# Shaping a nanobody against a Thermococcaceae endonuclease

The target is an endonuclease from Thermococcaceae, or possibly one domain of it. Its site combines an exposed strand, nearby loops and two helices bearing charged residues.

Target sequence: MKVKTLTRELVTLATDLGLEAVPEYRTGDGTRIDVAVLKDGEKLLAIELENSYKWIRQRIVYNIVKASRAGFPELWIVYPFQAPSLGWIEEYAEELDVSISILKPEELKRALACF

Starting nanobody: QVQLVESGGGPVEAGGSLRLSCAASGRISSGLVRAWFRQAPGKEREFLSVLDAVLGTVSIADSVKGRFTMSRDPAKITVYLQMNGLKPEDTAVYYCAARRGYFGGYNYYDESYYDWGQGTQVTVSS

A model of the two together, with the target as the first chain:
């Protein structure tokens, strides 16, 4: 997955859709979201580009907490490998009011266009 | 989490059509993914179609492509399975299934779905 290219494409597409995409979004508690999507100051979507299969379940849990604490109601994990089974992690996302999806890189533009 | 109720099944002659409905209630999220499966007696549950609210796409299994289509109402509460050109081989219990969020590549497996309806019987006579 070519993270820099994909990030530039996301920013371009979001702008065309009347959204603001902010790469390397800094949260109030000192963490960073790979790309945050906002509209009129409202936090809509956190996007995390995960280019490694190592510890993917643990990294997804961390990303759920990060999105929740930053006030994002929706989280997309962009992941080029086979999506892991989430099990209890999906219930955990629900408890934190975060809607989670796992997308292949090639699905990301379509998903954003339908957002 | 989400309750699903299928309806619209019943007897139909070969070559006929049926439209199945699946109404959702409970915690309906914007990322709710719904799928149709079926299970004939003595066979494994078979994927038919999925409507992905995140991607805004419908995927149909090759075995029924051209005969079955899937759609949803504008309020996103009910999904439909339109079945045309029905054959005796289509006789099965048809199930609606749901999950939150999109997981690419896993939408075709029944293990990826957490909420299931009770099913509706479709019986296609010769």

Every structure and change in binding here is predicted computationally, and none is confirmed by measurement. Numbering is sequential along each chain, not an antibody scheme. Each trial mutates the baseline, the best binder so far, and only improvements carry forward.

## Trial 1

Problem: Binder L55 touches target E107, R110 and A111, while F103 rests on target L86 and I102. Is L55I with F103L better, worse or the same?

Solution: About the same, as predicted. Position 55 loses target A111, but the other contacts survive these conservative swaps.

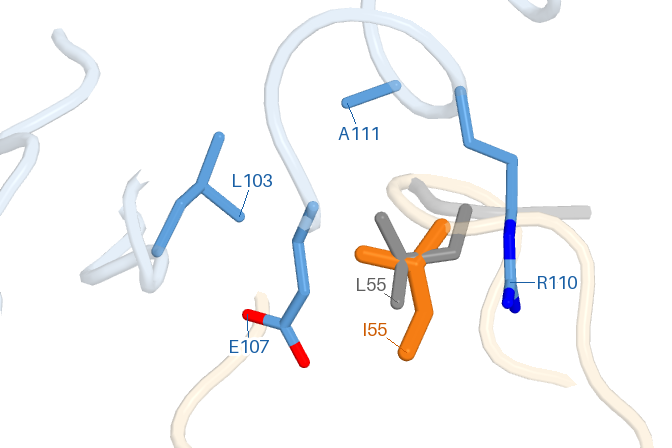
L55I is shown near target E107, R110 and A111, with the old side chain gray, the new orange and the target blue. These views use one predicted model apiece and draw its polar contacts as dashes; the text follows the consensus of the predictions, so the two can differ.

## Trial 2

Problem: Binder F103 contacts target L86 and I102, and Y106 hydrogen-bonds to target Q82 and A83. Do F103V and Y106W push affinity up or down?

Solution: Neither, the prediction suggests. Valine keeps target I102, and tryptophan trades the hydrogen bonds for packing against target S85, perhaps compensating.

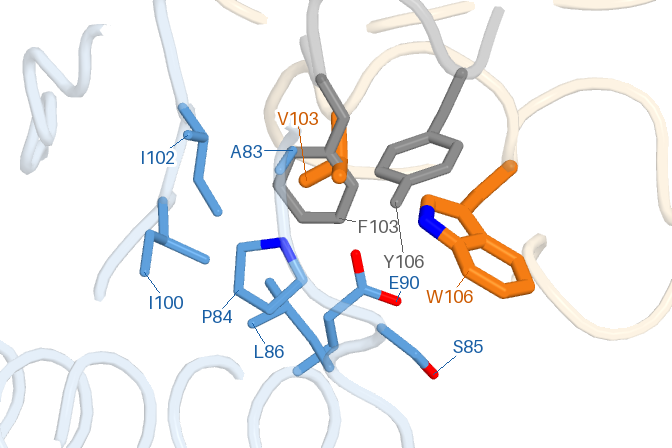
F103V and Y106W appear with target A83, S85, L86 and I102.

## Trial 3

Problem: In CDR2, T57 leans against target R110. Would T57L make a stronger or weaker candidate?

Solution: Neither; modelled binding is equivalent. Leucine meets the same arginine, so the hydroxyl seems dispensable.

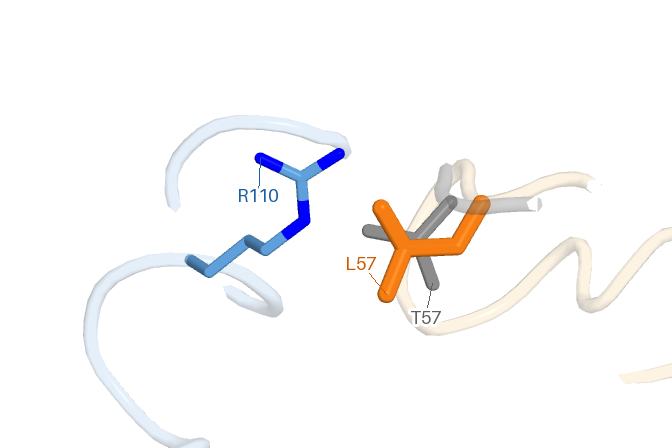
T57L appears beside target R110.

## Trial 4

Problem: Binder F103 lies against target L86 and I102. Is F103V alone bad news?

Solution: No, predicted binding hardly moves. Valine only grazes target A83, P84 and L86, suggesting the ring adds little.

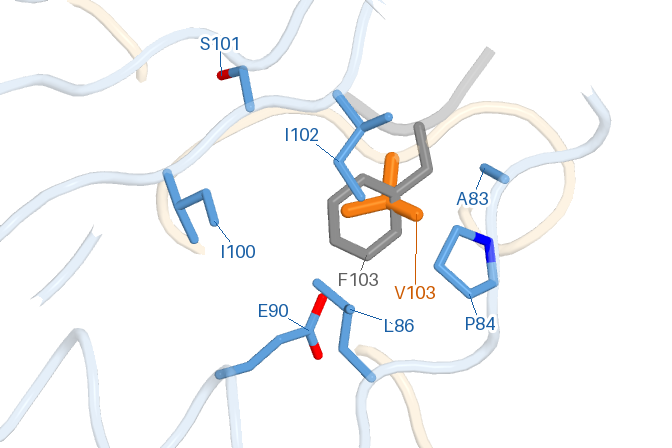
F103V is shown with target A83, P84, L86 and I102.

## Trial 5

Problem: The backbone of binder G56 hydrogen-bonds to target R110. Is G56E better, worse or the same?

Solution: Worse, by prediction. The complex cannot be modelled reliably, so contacts offer no explanation. The loop may need glycine's flexibility.

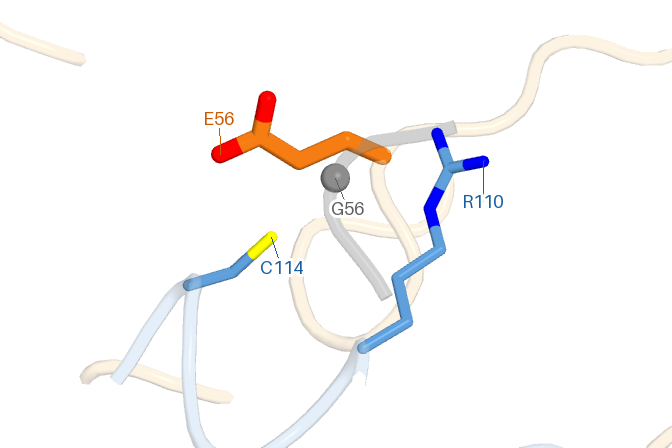
G56E appears with target R110 and C114.

## Trial 6

Problem: F103I replaces the CDR3 ring touching target L86 and I102. Does affinity go up or down?

Solution: Up, as computed, and F103I joins the baseline. Isoleucine keeps both contacts and adds target E90, while binder Y106 gains target P84 and S85. Since leucine and valine bring no gain, isoleucine's particular shape probably matters.

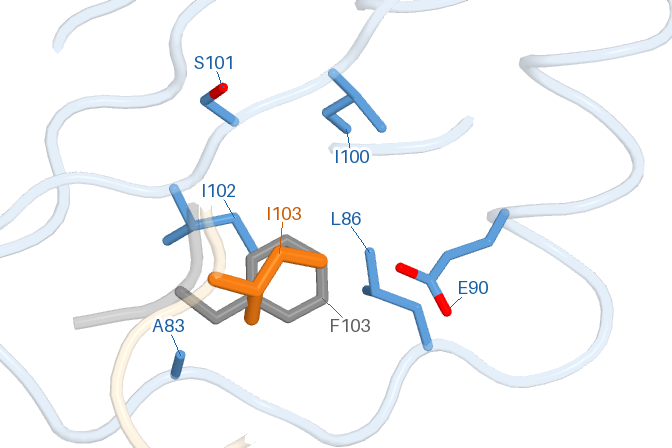
F103I sits among target L86, E90 and I102.

## Trial 7

Problem: In CDR3, G104 grazes target A83 and I102, Y106 contacts target A83 through S85, and Y114 hydrogen-bonds to target E90. Would G104S, Y106R and Y114K strengthen or weaken the candidate?

Solution: Predicted binding strengthens, and all three are kept. Serine pairs backbones with target I102 and hydrogen-bonds to target E107. Arginine retains target A83 and S85, and lysine forms a salt bridge with target E91. Binder I103 shifts from target L86 and E90 to S101. Strand pairing and charge complementarity may both help, though no mutation is isolated.

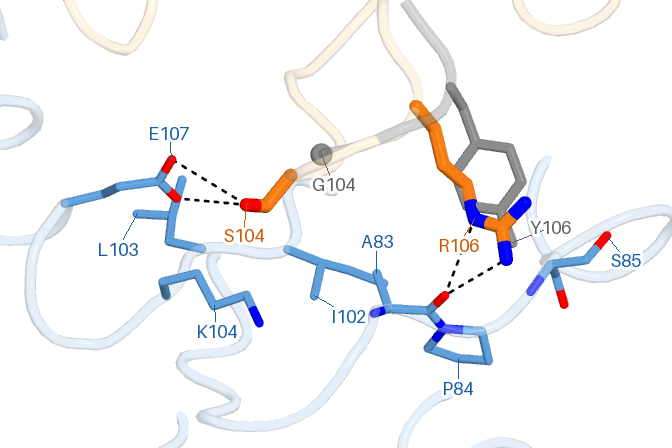
Y106R and G104S appear with target A83, S85, I102 and E107.

## Trial 8

Problem: Binder S30 brushes target E74, and binder Y109 has no lasting contact. Are S30A and Y109G bad news?

Solution: No, they are good news for predicted binding, and both enter the baseline. Neither new residue holds the target, but binder R106 replaces binder R99 in the salt bridge to target E90. The benefit may be indirect.

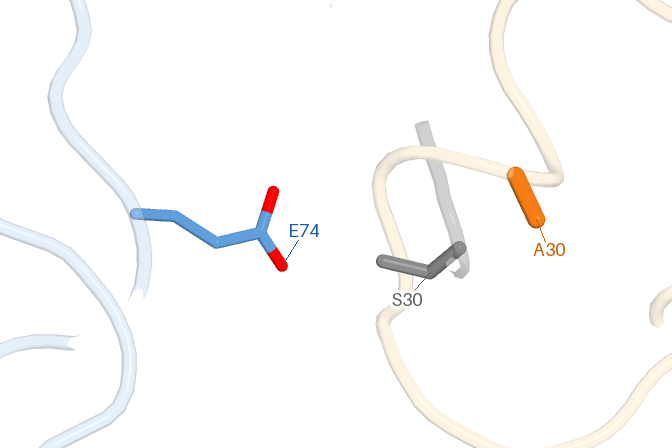
S30A is shown with target E74.

## Trial 9

Problem: Binder Y102 bonds through its backbone to target S101 and I102, its ring against target L103. Is Y102W better, worse or the same?

Solution: Worse, in the prediction. The backbone bonds persist, but the ring's contact goes, as does binder R106's salt bridge. Tryptophan's bulk may displace the loop.

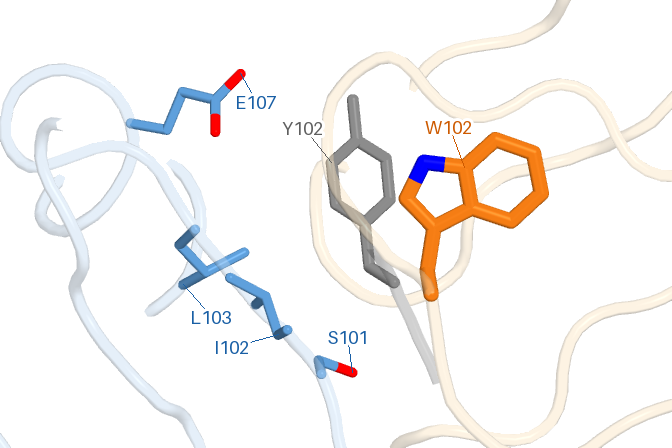
Y102W appears beside target S101, I102 and L103.

## Trial 10

Problem: Binder I28 contacts target E74 and F115, while A53 skims target R110 and C114. Do I28L and A53P push affinity up or down?

Solution: Down, as modelled. Leucine loses both contacts, and proline only brushes target C114. A loosened CDR1 could be responsible, but so could proline's rigidity.

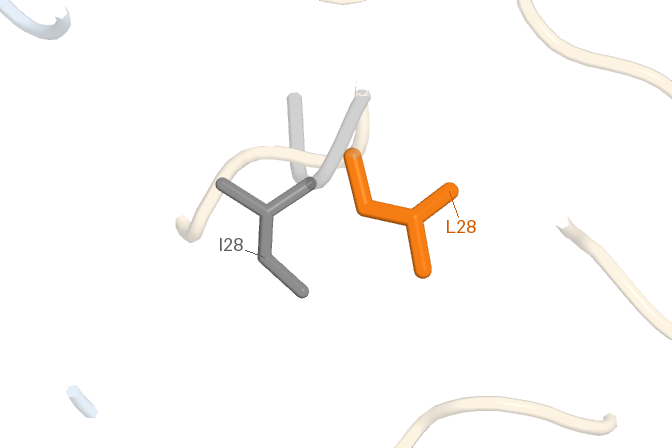
I28L is shown with the old binder laid onto the new pose and no target residue close enough to draw.

## Trial 11

Problem: Binder R27 engages target P73, E74, D97 and S99; G31 grazes target C114; Y102 lines the target strand. Would R27K, G31Y and Y102F make a stronger or weaker candidate?

Solution: Neither, by prediction. Lysine keeps the salt bridge to target D97, tyrosine still only grazes, and phenylalanine preserves the strand bonds. Retaining charge and ring size may suffice.

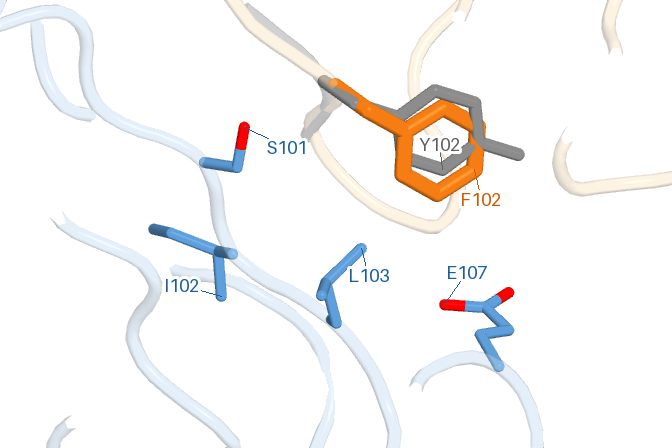
Y102F appears with target I102, L103 and E107.

## Trial 12

Problem: Binder A53 skims target R110 and C114, and Y102 rests on target L103. Is A53P with Y102W bad news?

Solution: Yes, predicted binding is far worse. Proline makes no stable contact, and tryptophan loses target L103 despite an extra backbone bond to target I100. The drop exceeds that of Y102W alone, suggesting proline adds a cost.

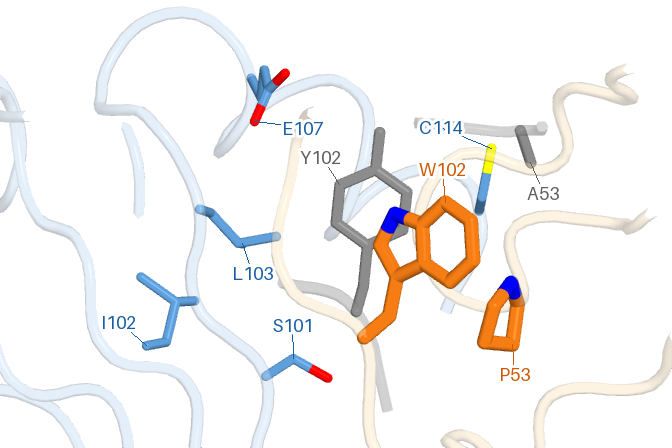
Y102W and A53P appear with target I102, L103 and C114.

## Trial 13

Problem: Binder A53 and L55 lightly touch the helix around target R110, and R106 pairs with target E90. Is the A53F, L55N, R106Y variant better, worse or the same?

Solution: About the same, as computed. Phenylalanine settles against target C114, asparagine stays peripheral, and the salt bridge disappears. Gain and loss may cancel.

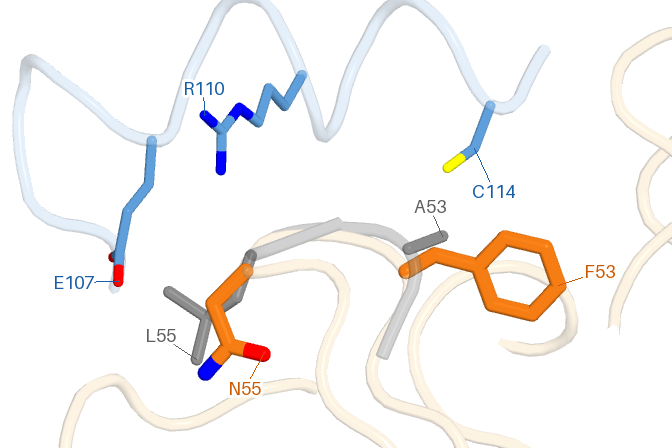
L55N and A53F appear with target E107, R110 and C114.

## Trial 14

Problem: Binder L32 rests against target A111 and C114, G101 skims target I100 and S101, and Y102 covers target L103. Do L32G, G101Y and Y102N move affinity up or down?

Solution: Sharply down, by prediction. The new tyrosine reaches target E90, A93 and E94, but glycine and asparagine surrender their predecessors' hydrophobic packing. That loss may outweigh the gain, or tyrosine may crowd the loop.

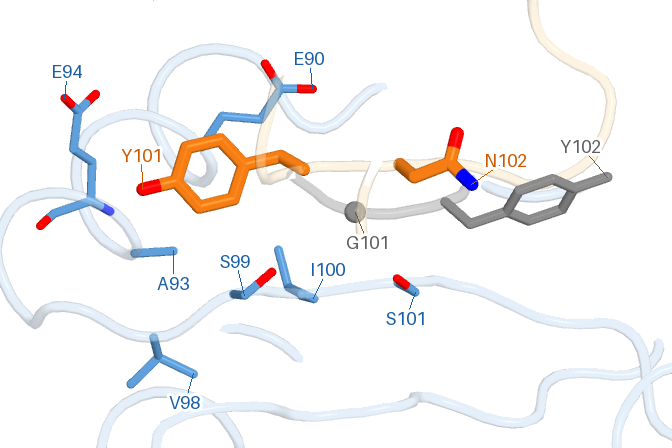
G101Y and Y102N appear with target E90, E94, I100 and S101.

## Trial 15

Problem: Binder I28 holds target E74 and F115, and Y102 meets target L103. Would I28L with Y102W be stronger or weaker?

Solution: Weaker, the model suggests. Those contacts all vanish, although the strand bonds remain. Y102W is unfavorable alone, so leucine's share is uncertain.

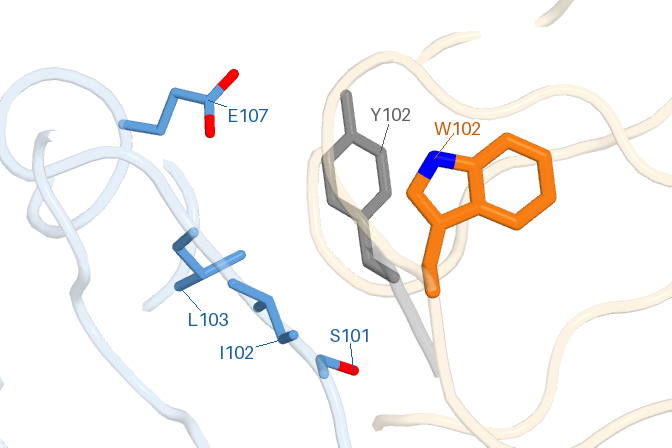
Y102W is shown with target S101, I102 and L103.

## Trial 16

Problem: Binder R27 pairs with target D97, I103 lies on target S101 and I102, and S104 bonds to target I102 and E107. Are R27W, I103N and S104H bad news?

Solution: Yes, very bad for predicted binding. Tryptophan keeps only target E74, asparagine makes glancing contacts, and histidine retains target E107 without the backbone pairing. Several anchors probably fail together.

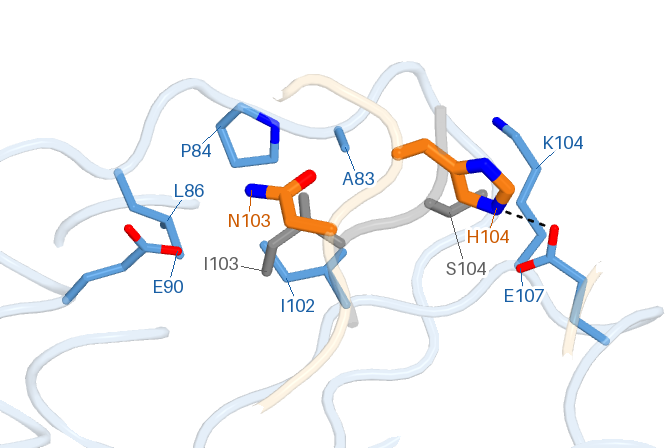
I103N and S104H appear with target L86, I102 and E107.

## Trial 17

Problem: Binder L32 touches target A111 and C114, and Y102 touches target L103. Is L32A with Y102W better, worse or the same?

Solution: Worse, as predicted. Alanine seems too short to reach the helix. Tryptophan keeps target L103 here, so losing that contact may not be its whole cost.

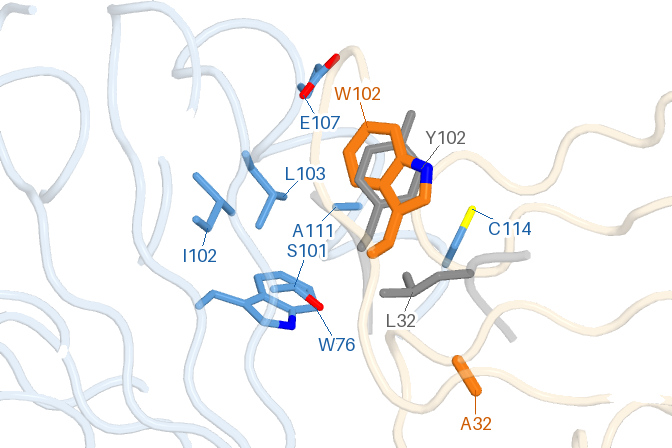
Y102W and L32A appear with target L103, E107, A111 and C114.

## Trial 18

Problem: Binder R27 bonds to target P73, D97 and S99, G31 grazes target C114, and I103 covers target S101 and I102. Do R27S, G31Y and I103T push affinity up or down?

Solution: Down, as computed. Serine bonds only to target E74, tyrosine rests on target C114, and threonine keeps only target I102. Lost charge and hydrophobic surface plausibly outweigh the new contacts.

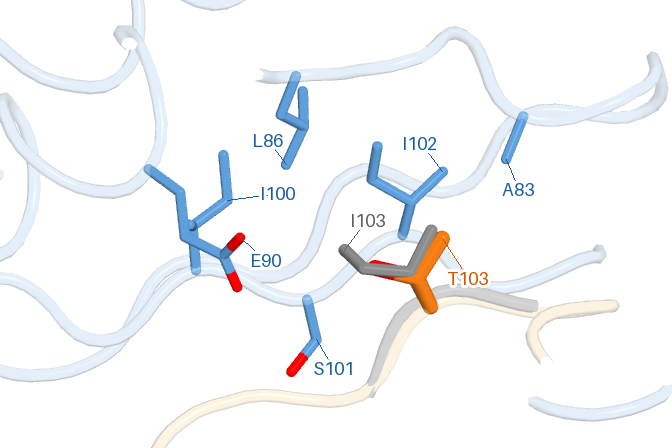
I103T appears with target L86, S101 and I102.

## What the target wants

The best design comes from trial 8. It carries S30A, F103I, G104S, Y106R, Y109G and Y114K, and is predicted to bind far better than the start.

Final sequence: QVQLVESGGGPVEAGGSLRLSCAASGRISAGLVRAWFRQAPGKEREFLSVLDAVLGTVSIADSVKGRFTMSRDPAKITVYLQMNGLKPEDTAVYYCAARRGYISGRNYGDESYKDWGQGTQVTVSS

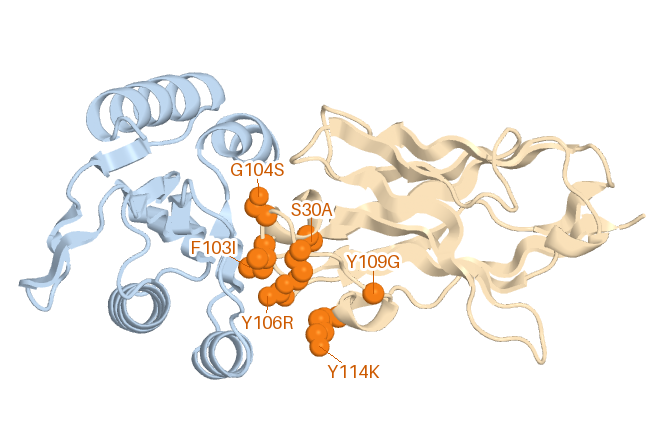
The final complex shows the target pale blue, the binder pale orange and the mutated side chains as orange spheres.

The predictions favor a CDR3 whose backbone pairs with the target strand at S101 and I102. On the binder, they prefer tyrosine or phenylalanine at 102 and isoleucine at 103, the only gain isolated to one mutation. A small polar serine at 104 reaches target E107. Arginine at 106 meets target E90, though it seems replaceable.

CDR1 appears best served by a positive side chain at 27 facing target D97, isoleucine at 28 against target F115, serine at 29 bonding to target E74, and leucine at 32 against target A111 and C114. In CDR2, V54 lies against target E107 and A111, while 55 and 57 tolerate change.

The predictions argue against tryptophan at binder position 102, glutamate at 56 and probably proline at 53. Shrinking 32, removing the charge at 27, placing leucine at 28, or putting small polar residues at 102 or 103 also looks unfavorable, though that evidence comes only from combined mutations.